A tryptophan lies in one of the helices that form the binding site on this target, a nuclear transport factor 2 family protein from the Terrabacteria group. Around it, helices, strands and loops present a mixture of hydrophobic, polar and charged side chains to a minibinder of 91 residues. All structures and binding outcomes described here come from computational prediction, not from experiment.

The target sequence is: MTEFQKKIEINRSLSSAPKEVALAMLQSWSEEGLGQSRSLIHPGSTAWLAHAAGATGSESNTGTEFGIDRWLDLLAGSIDSMPNGLKIIVHRIIAEDQWVSAEVESRGELTDGRVYNMRYTFWFQVIDGRIYHMKQYFDTKYGEQFFLNSHFE

The starting binder sequence is: SKIEEDEVKFKKLQKAAEEALEEIANTDDKEEALDILEDLIDKTIEFLENVDPKVKKNHKAHIWYLLIRMYQLSNGHFEDKLERIMSLLKQ

In silico complex, binder last:
């Protein structure tokens, strides 16, 4: 193997590794118990969710941060409420260095037969095969209408 | 029956949550927003502690979503109460 060919192989490996980690995290959410999701995170990792926090928020009222472990606990509980689990579709995923962006769709049926179908943009920061940070953008109005809307007016 | 009564209580909780979230969104006073949130948290705990298991099972997804919103709005407050809700949902 020439020195040039070795550099090409190293560059391809480095350019695909963050993307593979992020994809594995996303796909794990369709797996029982969230699959291997927790093995993919750094211990101090954080998730940021876009959603107005109002007066209780920090300087930015556009989102809040959690520990990723806590967010995974909340996700697992939500999915356990869905008889057929949550289907994740990754429509597009791109990466540059440690940063990954994914266009994602989720679909889950409730026990009453209604179907939750959400679109997302996710961002991941991946360093040495571990997720340090995740950001989630989604349609917060749809989410509140689907889950919290009083049906009777 | 107990089930019918608890379904009515759930609809009341759902309406209370909708109203609380709207009021929090329109309030510019952090202490007032946290007071409204704590009241909603307390109502959610009381509902979950007293609800028929069938009614709880039917509405877990709604309350899990509400719990996510509560964590977002709490800004680190009420951790013991929010963990209580999570525990009750896992029962």
């Amino acid at each position: 193997m020439t020195e040039f060919q070795k550099k090409i192989e190293i560059n391809r490996s480095l350019s695909s590794a963050p993307k593979e980690v992020a994809l594995a995290m996303l796909q794990s959410w369709s797996e029982e118990g969230l699959g291997q999701s927790r093995s993919l995170i750094h211990p101090g990792s954080t998730a940021w969710l876009a959603h107005a926090a109002g007066a209780t928020g920090s300087e930015s009222n556009t989102g809040t941060e959690f520990g990723i472990d806590r967010w995974l606990d909340l996700l697992a509980g939500s999915i356990d409420s869905m008889p057929n689990g949550l289907k994740i579709i990754v429509h597009r995923i791109i990466a540059e260095d440690q940063w990954v962006s994914a266009e994602v769709e989720s679909r889950g049926e409730l026990t009453d037969g209604r179907v939750y179908n959400m679109r997302y943009t996710f961002w991941f920061q991946v360093i040495d095969g571990r997720i340090y940070h995740m950001k989630q953008y989604f349609d917060t109005k749809y989410g509140e209408q689907f889950f919290l809307n009083s049906h009777f007016e | 029956s107990k089930i019918e009564e608890d379904e009515v209580k759930f609809k009341k909780l759902q309406k209370a949550a909708e109203e609380a979230l709207e009021e929090i969104a329109n309030t510019d006073d952090k202490e007032e927003a946290l007071d409204i949130l704590e009241d909603l948290i307390d109502k959610t705990i009381e509902f979950l502690e007293n609800v028929d298991p069938k009614v709880k099972k039917n509405h877990k997804a709604h309350i899990w979503y509400l719990l996510i919103r509560m964590y977002q709005l709490s800004n680190g407050h009420f951790e013991d109460k929010l963990e209580r809700i999570m525990s009750l949902l896992k029962q």

The binder meets the target mainly through its third helix, with further contacts from the other helices. Each variant is compared with the parent sequence, meaning the best design so far, and mutated positions always belong to the binder.

The first variant changes A to L at position 61 and L to K at position 73, both in helix 3, and is a far poorer predicted binder. The new leucine fills out the contact with target S78, S81, L110 and F147. The lysine, however, gives up the old leucine's contact with target A53 and its backbone hydrogen bond to T56, and binder W64 loses some of its hold. A charge may suit this alanine-rich target loop poorly.

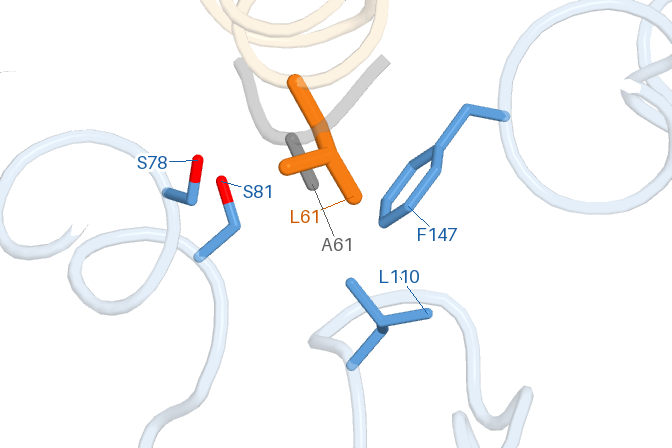
A to L at position 61 beside target S78, S81, L110 and F147, with old side chains gray, new ones orange and target residues blue. The close-ups each come from a single predicted structure, whose polar contacts are dashed; the text goes by what most predictions agree on, which may be fewer bonds.

With L to I at position 67 and Y to F at position 71, the design scores below the parent sequence. Phenylalanine still rests against target R70 and L74, but isoleucine only grazes L74, where leucine sat firmly. Either the altered branching or the missing hydroxyl could be responsible.

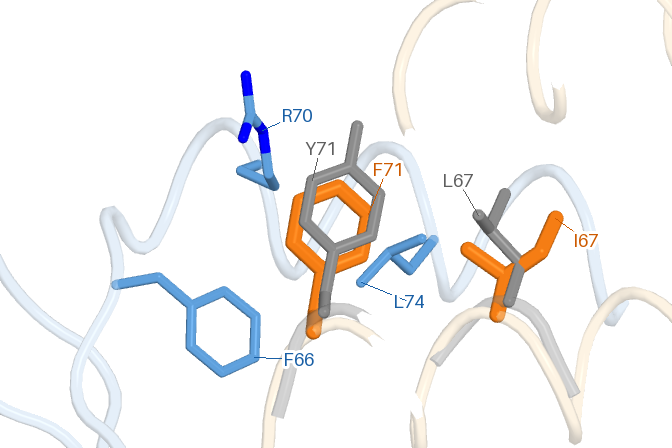
Y to F at position 71 and L to I at position 67, with target F66, R70 and L74.

Combining L to M at position 34, in helix 2, with Y to F at position 65, in helix 3, is expected to hurt binding greatly. Methionine keeps the contact with target T56, and phenylalanine covers G143, E144, F147 and L148 as tyrosine did. Binder K11 and R69 lose some packing, but the contacts do not explain so large a fall.

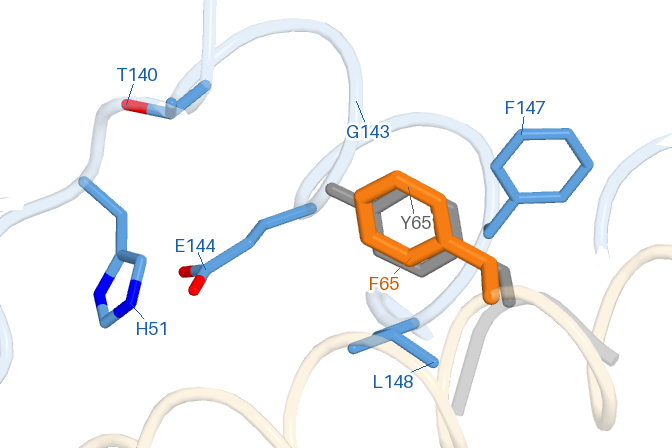
Y to F at position 65 among target H51, E144, F147 and L148.

Changing R to H at position 69 and Q to D at position 72 is predicted to diminish binding sharply. Arginine formed a hydrogen bond with target H51 and a salt bridge with E144, whereas the shorter histidine lies against A53 and L148. Aspartate keeps the hydrogen bond to target T64 but not the contact with F66. The binder settles differently, suggesting that these longer polar side chains help to locate helix 3.

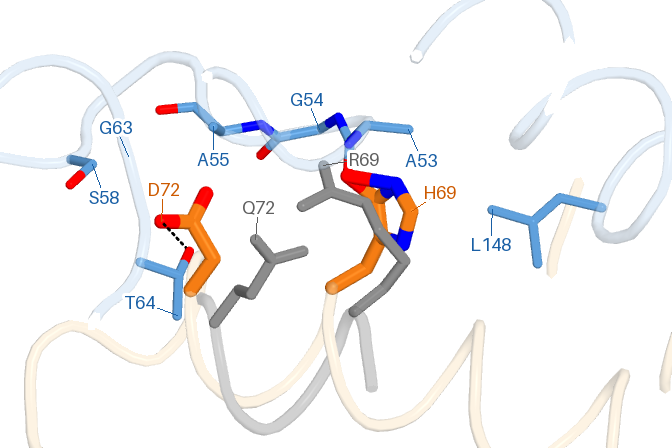
Q to D at position 72 and R to H at position 69, near target A53, T64 and L148.

A variant with K to S at position 15 and W to Q at position 64 is inferior by the score. Position 15, in helix 1, only brushes the target with either residue. Tryptophan spanned target L74, G77 and S78 and bonded to the G77 backbone; glutamine loses both S78 and that bond. The small target side chains here probably leave room for a broad ring.

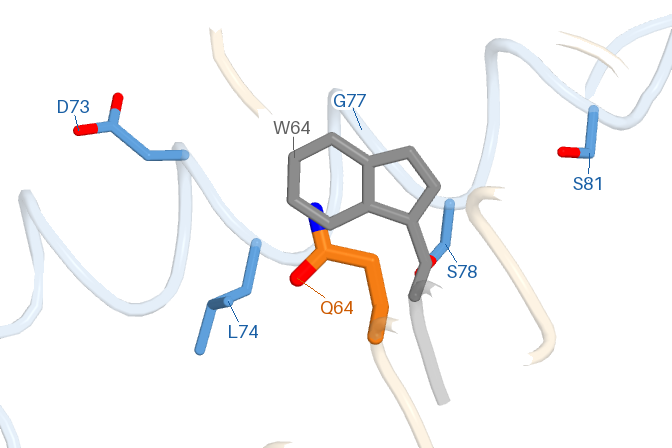
W to Q at position 64 against target L74, G77 and S78.

E to K at position 23 and E to D at position 79 together leave predicted binding about the same. Position 23 stays clear of the target. In helix 4, the shorter aspartate loses the salt bridge to target R70, which therefore seems dispensable, perhaps because binder E83 pairs with the same arginine.

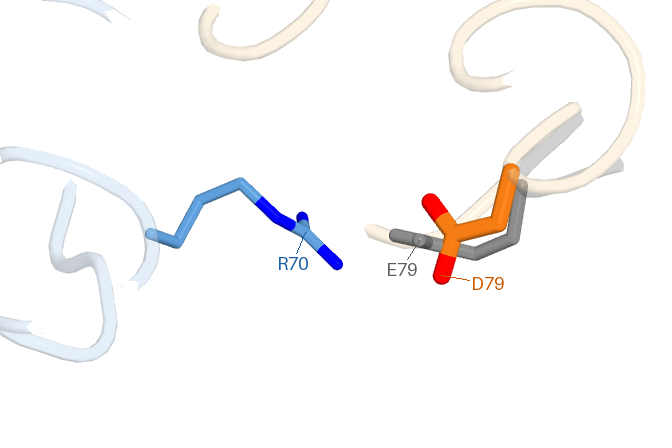
E to D at position 79, shown with target R70.

The pairing of D to V at loop position 29 with Y to L at position 65 scores far below the parent sequence. The aspartate had only a marginal contact, with target A55. Leucine, though, retains just F147 from the target surface that tyrosine covered, and the binder moves on the site. A flat ring probably fits over target G143 better than a branched chain does.

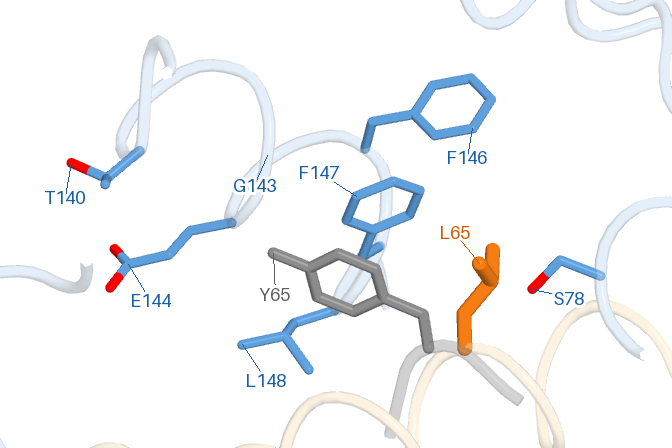
Y to L at position 65 near target G143, E144, F147 and L148.

Mutating E to R at position 18 and R to G at position 69 gives a poorer predicted binder. In helix 1, the new arginine trades a hydrogen bond to the backbone of target S150 for one to that of L148. Glycine abandons target H51 and E144 and may also loosen helix 3, making it the likelier cause.

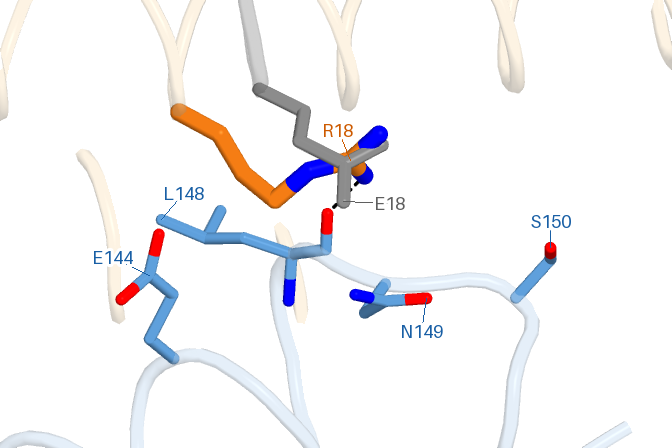
E to R at position 18 beside target L148, N149 and S150.

When Y to F at position 65 accompanies Q to D at position 72, the variant is greatly inferior by the score. Phenylalanine again keeps the tyrosine's packing. Aspartate bonds to target H51 and T64 but leaves F66, while binder R69 loses its own bond to H51. Each mutation has now featured in large losses with different partners, which casts suspicion on both without isolating either.

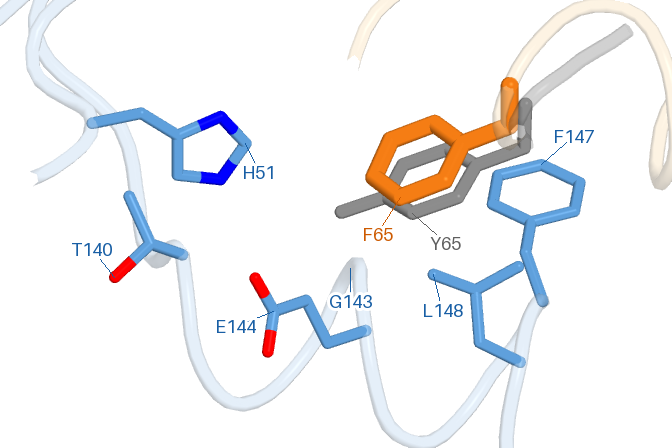
Y to F at position 65 with target H51, T140, G143 and E144.

Y to L at position 71 with L to Q at position 73 is expected to hurt binding. The leucine at 71 reaches target L74 but no longer R70. Glutamine moves from target A53 to A55 and loses the backbone bond to T56, as lysine did earlier, consistent with a preference for a nonpolar residue at 73.

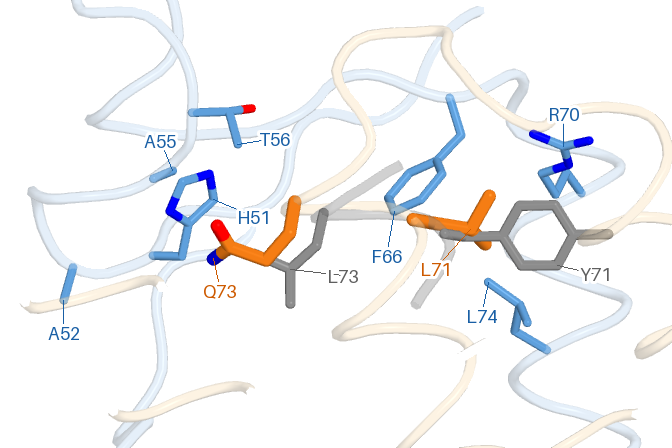
Y to L at position 71 and L to Q at position 73, with target A55, T56, R70 and L74.

A variant carrying D to N at position 28 and L to E at position 34 scores level with the parent sequence. The loop residue at 28 merely exchanges a glancing contact with target A55 for one with G57. Glutamate loses the leucine's contact with target T56, so that contact appears to matter little.

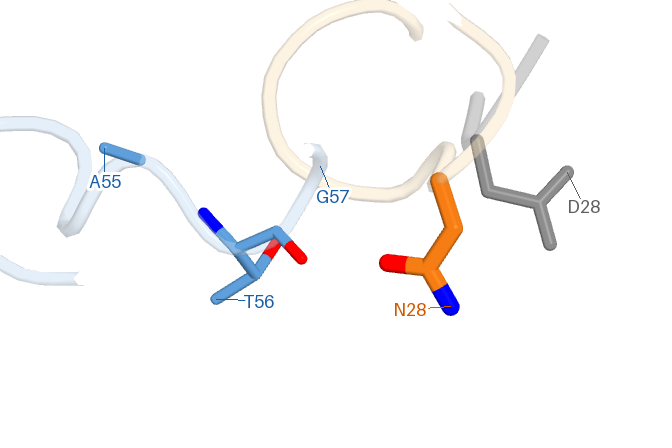
D to N at position 28 near target A55, T56 and G57.

Q to N at position 14, together with K to R at position 30, is predicted to diminish binding. Position 30 skims the target loop around T56 either way. Glutamine bonded to the backbone of target N149 and lay against S150; asparagine, one carbon shorter, seems unable to reach as well.

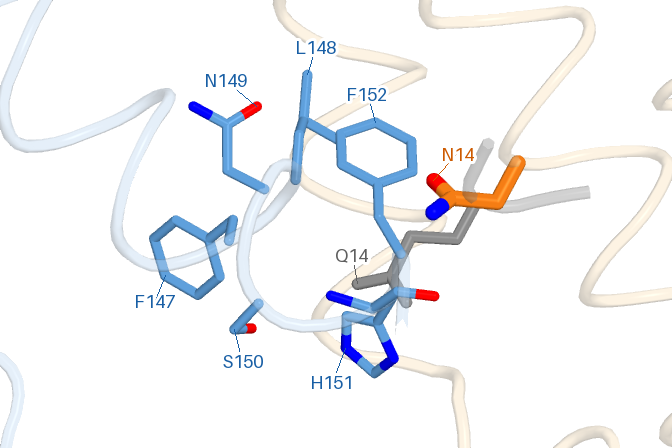
Q to N at position 14 beside target L148, N149, S150 and H151.

The variant with A to P at position 61 and K to R at position 90 is a better predicted binder and becomes the parent sequence. Proline sits snugly against target S81, L110 and F147, which alanine only grazed, and its compact ring may fill this space without disturbing binder W64. Arginine, in helix 4, comes lightly into contact with target D73. The gain could come from either mutation.

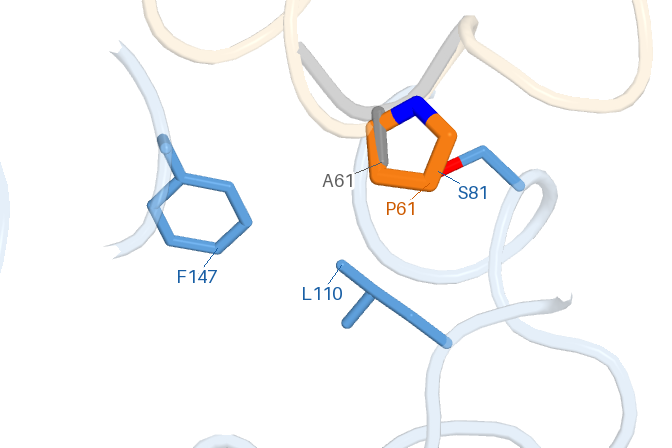
A to P at position 61 against target S81, L110 and F147.

On this new background, I to V at position 68 with R to H at position 90 scores below the parent sequence. Valine still meets target L74, but with less hydrophobic surface to offer, and histidine loses the light contact with D73. Binder H62 also loses its hydrogen bond to target R114. Shortening either side chain could account for the decline.

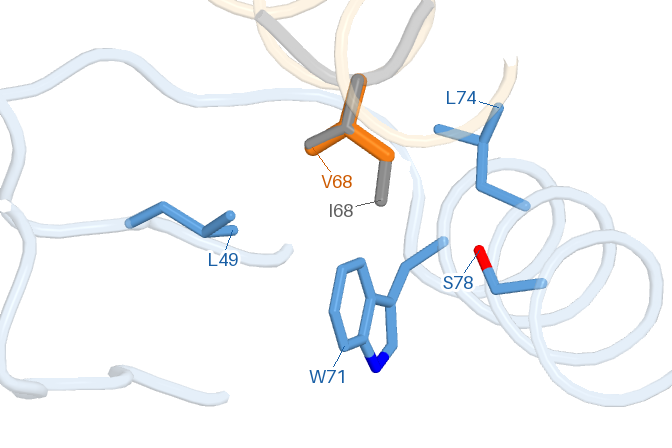
I to V at position 68 among target L49, W71, L74 and S78.

Introducing K to E at position 30 and H to N at position 62 is expected neither to help nor to hurt. Glutamate withdraws from target A55 and T56, and asparagine keeps F147 but drops the hydrogen bond to R114. Neither lost interaction seems essential.

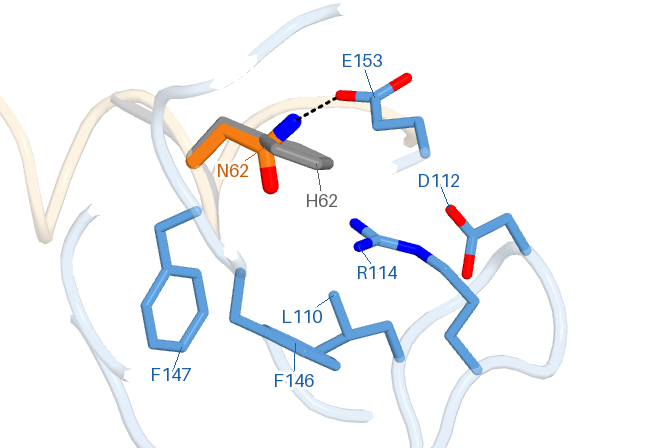
H to N at position 62 near target R114 and F147.

H to F at position 62 combined with I to M at position 68 is predicted to boost binding, and both are carried forward. Phenylalanine exchanges target R114 and F147 for a hydrophobic contact with L148. The longer, flexible methionine keeps target L74 and extends to L49 on a strand. Binder Q14, Y71 and Q72 also form new hydrogen bonds, so the helix may be seated better as a whole.

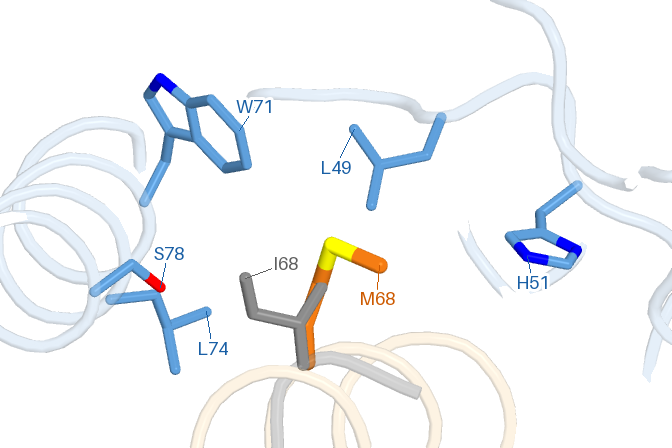
I to M at position 68 with target L49, H51, W71 and L74.

Next, Q to T at position 14 and F to W at position 62 yield a design that is inferior by the score. Tryptophan stays on target L148 and adds a bond to its backbone, but threonine loses the glutamine's bonds to L148 and S150. As with asparagine, position 14 may be too short, although the bulkier ring at 62 could contribute.

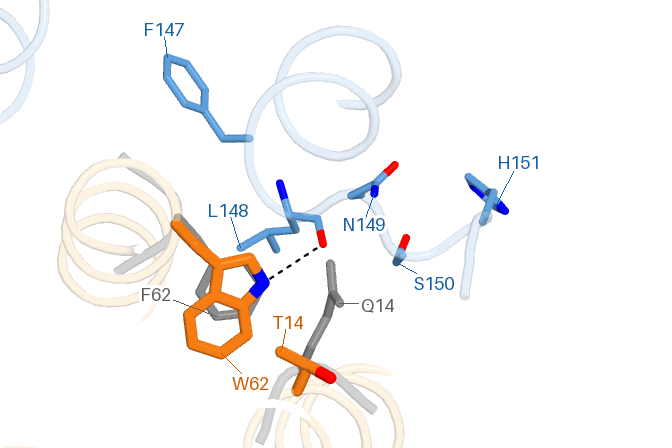
Q to T at position 14 and F to W at position 62, near target L148, N149 and S150.

A variant with F to Y at position 62 and M to I at position 68 is a poorer predicted binder. Tyrosine preserves the contact with target L148, while the restored isoleucine touches L74 but no longer L49. This supports a role for the methionine's reach, though the added hydroxyl at 62 may also carry a cost.

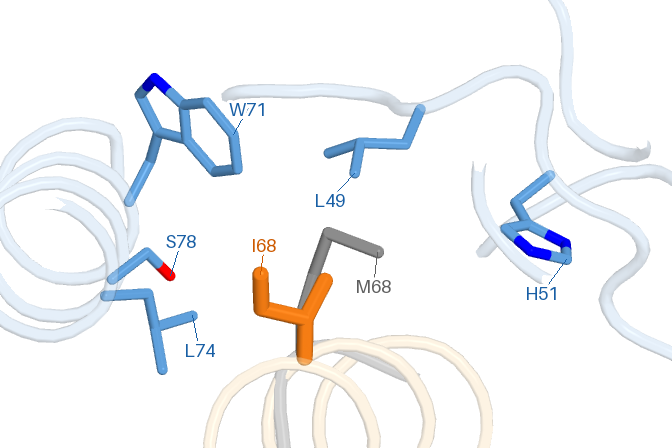
M to I at position 68 with target L49, H51, W71 and L74.

The best design overall thus carries A to P at position 61, H to F at position 62, I to M at position 68 and K to R at position 90. It scores far above the starting design, and its interface is modelled with confidence.

The final sequence is: SKIEEDEVKFKKLQKAAEEALEEIANTDDKEEALDILEDLIDKTIEFLENVDPKVKKNHKPFIWYLLMRMYQLSNGHFEDKLERIMSLLRQ

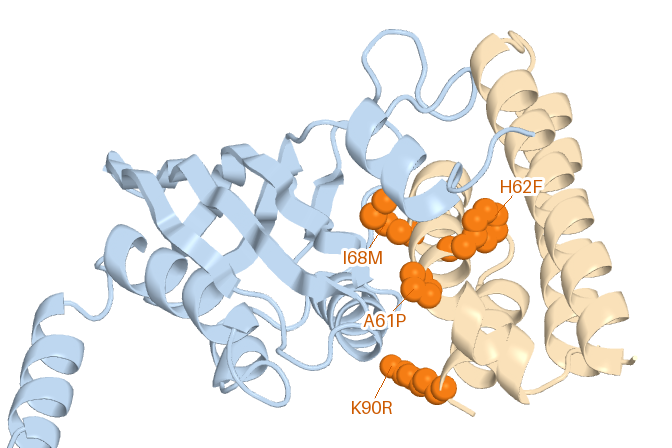
The final complex, with the target pale blue, the binder pale orange and side chains that differ from the start as orange spheres.

Since the mutations came in pairs, preferences at single positions remain inferences. The predictions favor an interface carried by binder helix 3, with compact proline at 61, phenylalanine at 62 against target L148, tryptophan at 64 over G77, and tyrosine at 65 across G143 to L148. Around target L74 they favor leucine at 67, tyrosine at 71 and, at 68, a methionine long enough to reach L49. Leucine at 73 suits the target loop at A53.

The favored polar residues are long: arginine at 69 for target E144, glutamine at 72 for H51 and T64, glutamine at 14 for L148 and S150, and arginine at 90, which forms a salt bridge with D73 in the final model. Positions 23, 28, 30, 34 and 79 appear more tolerant. The predictions argue against shortening those polar side chains, putting a polar residue at 73, removing the ring at 64, or replacing the tyrosine at 65, even with phenylalanine.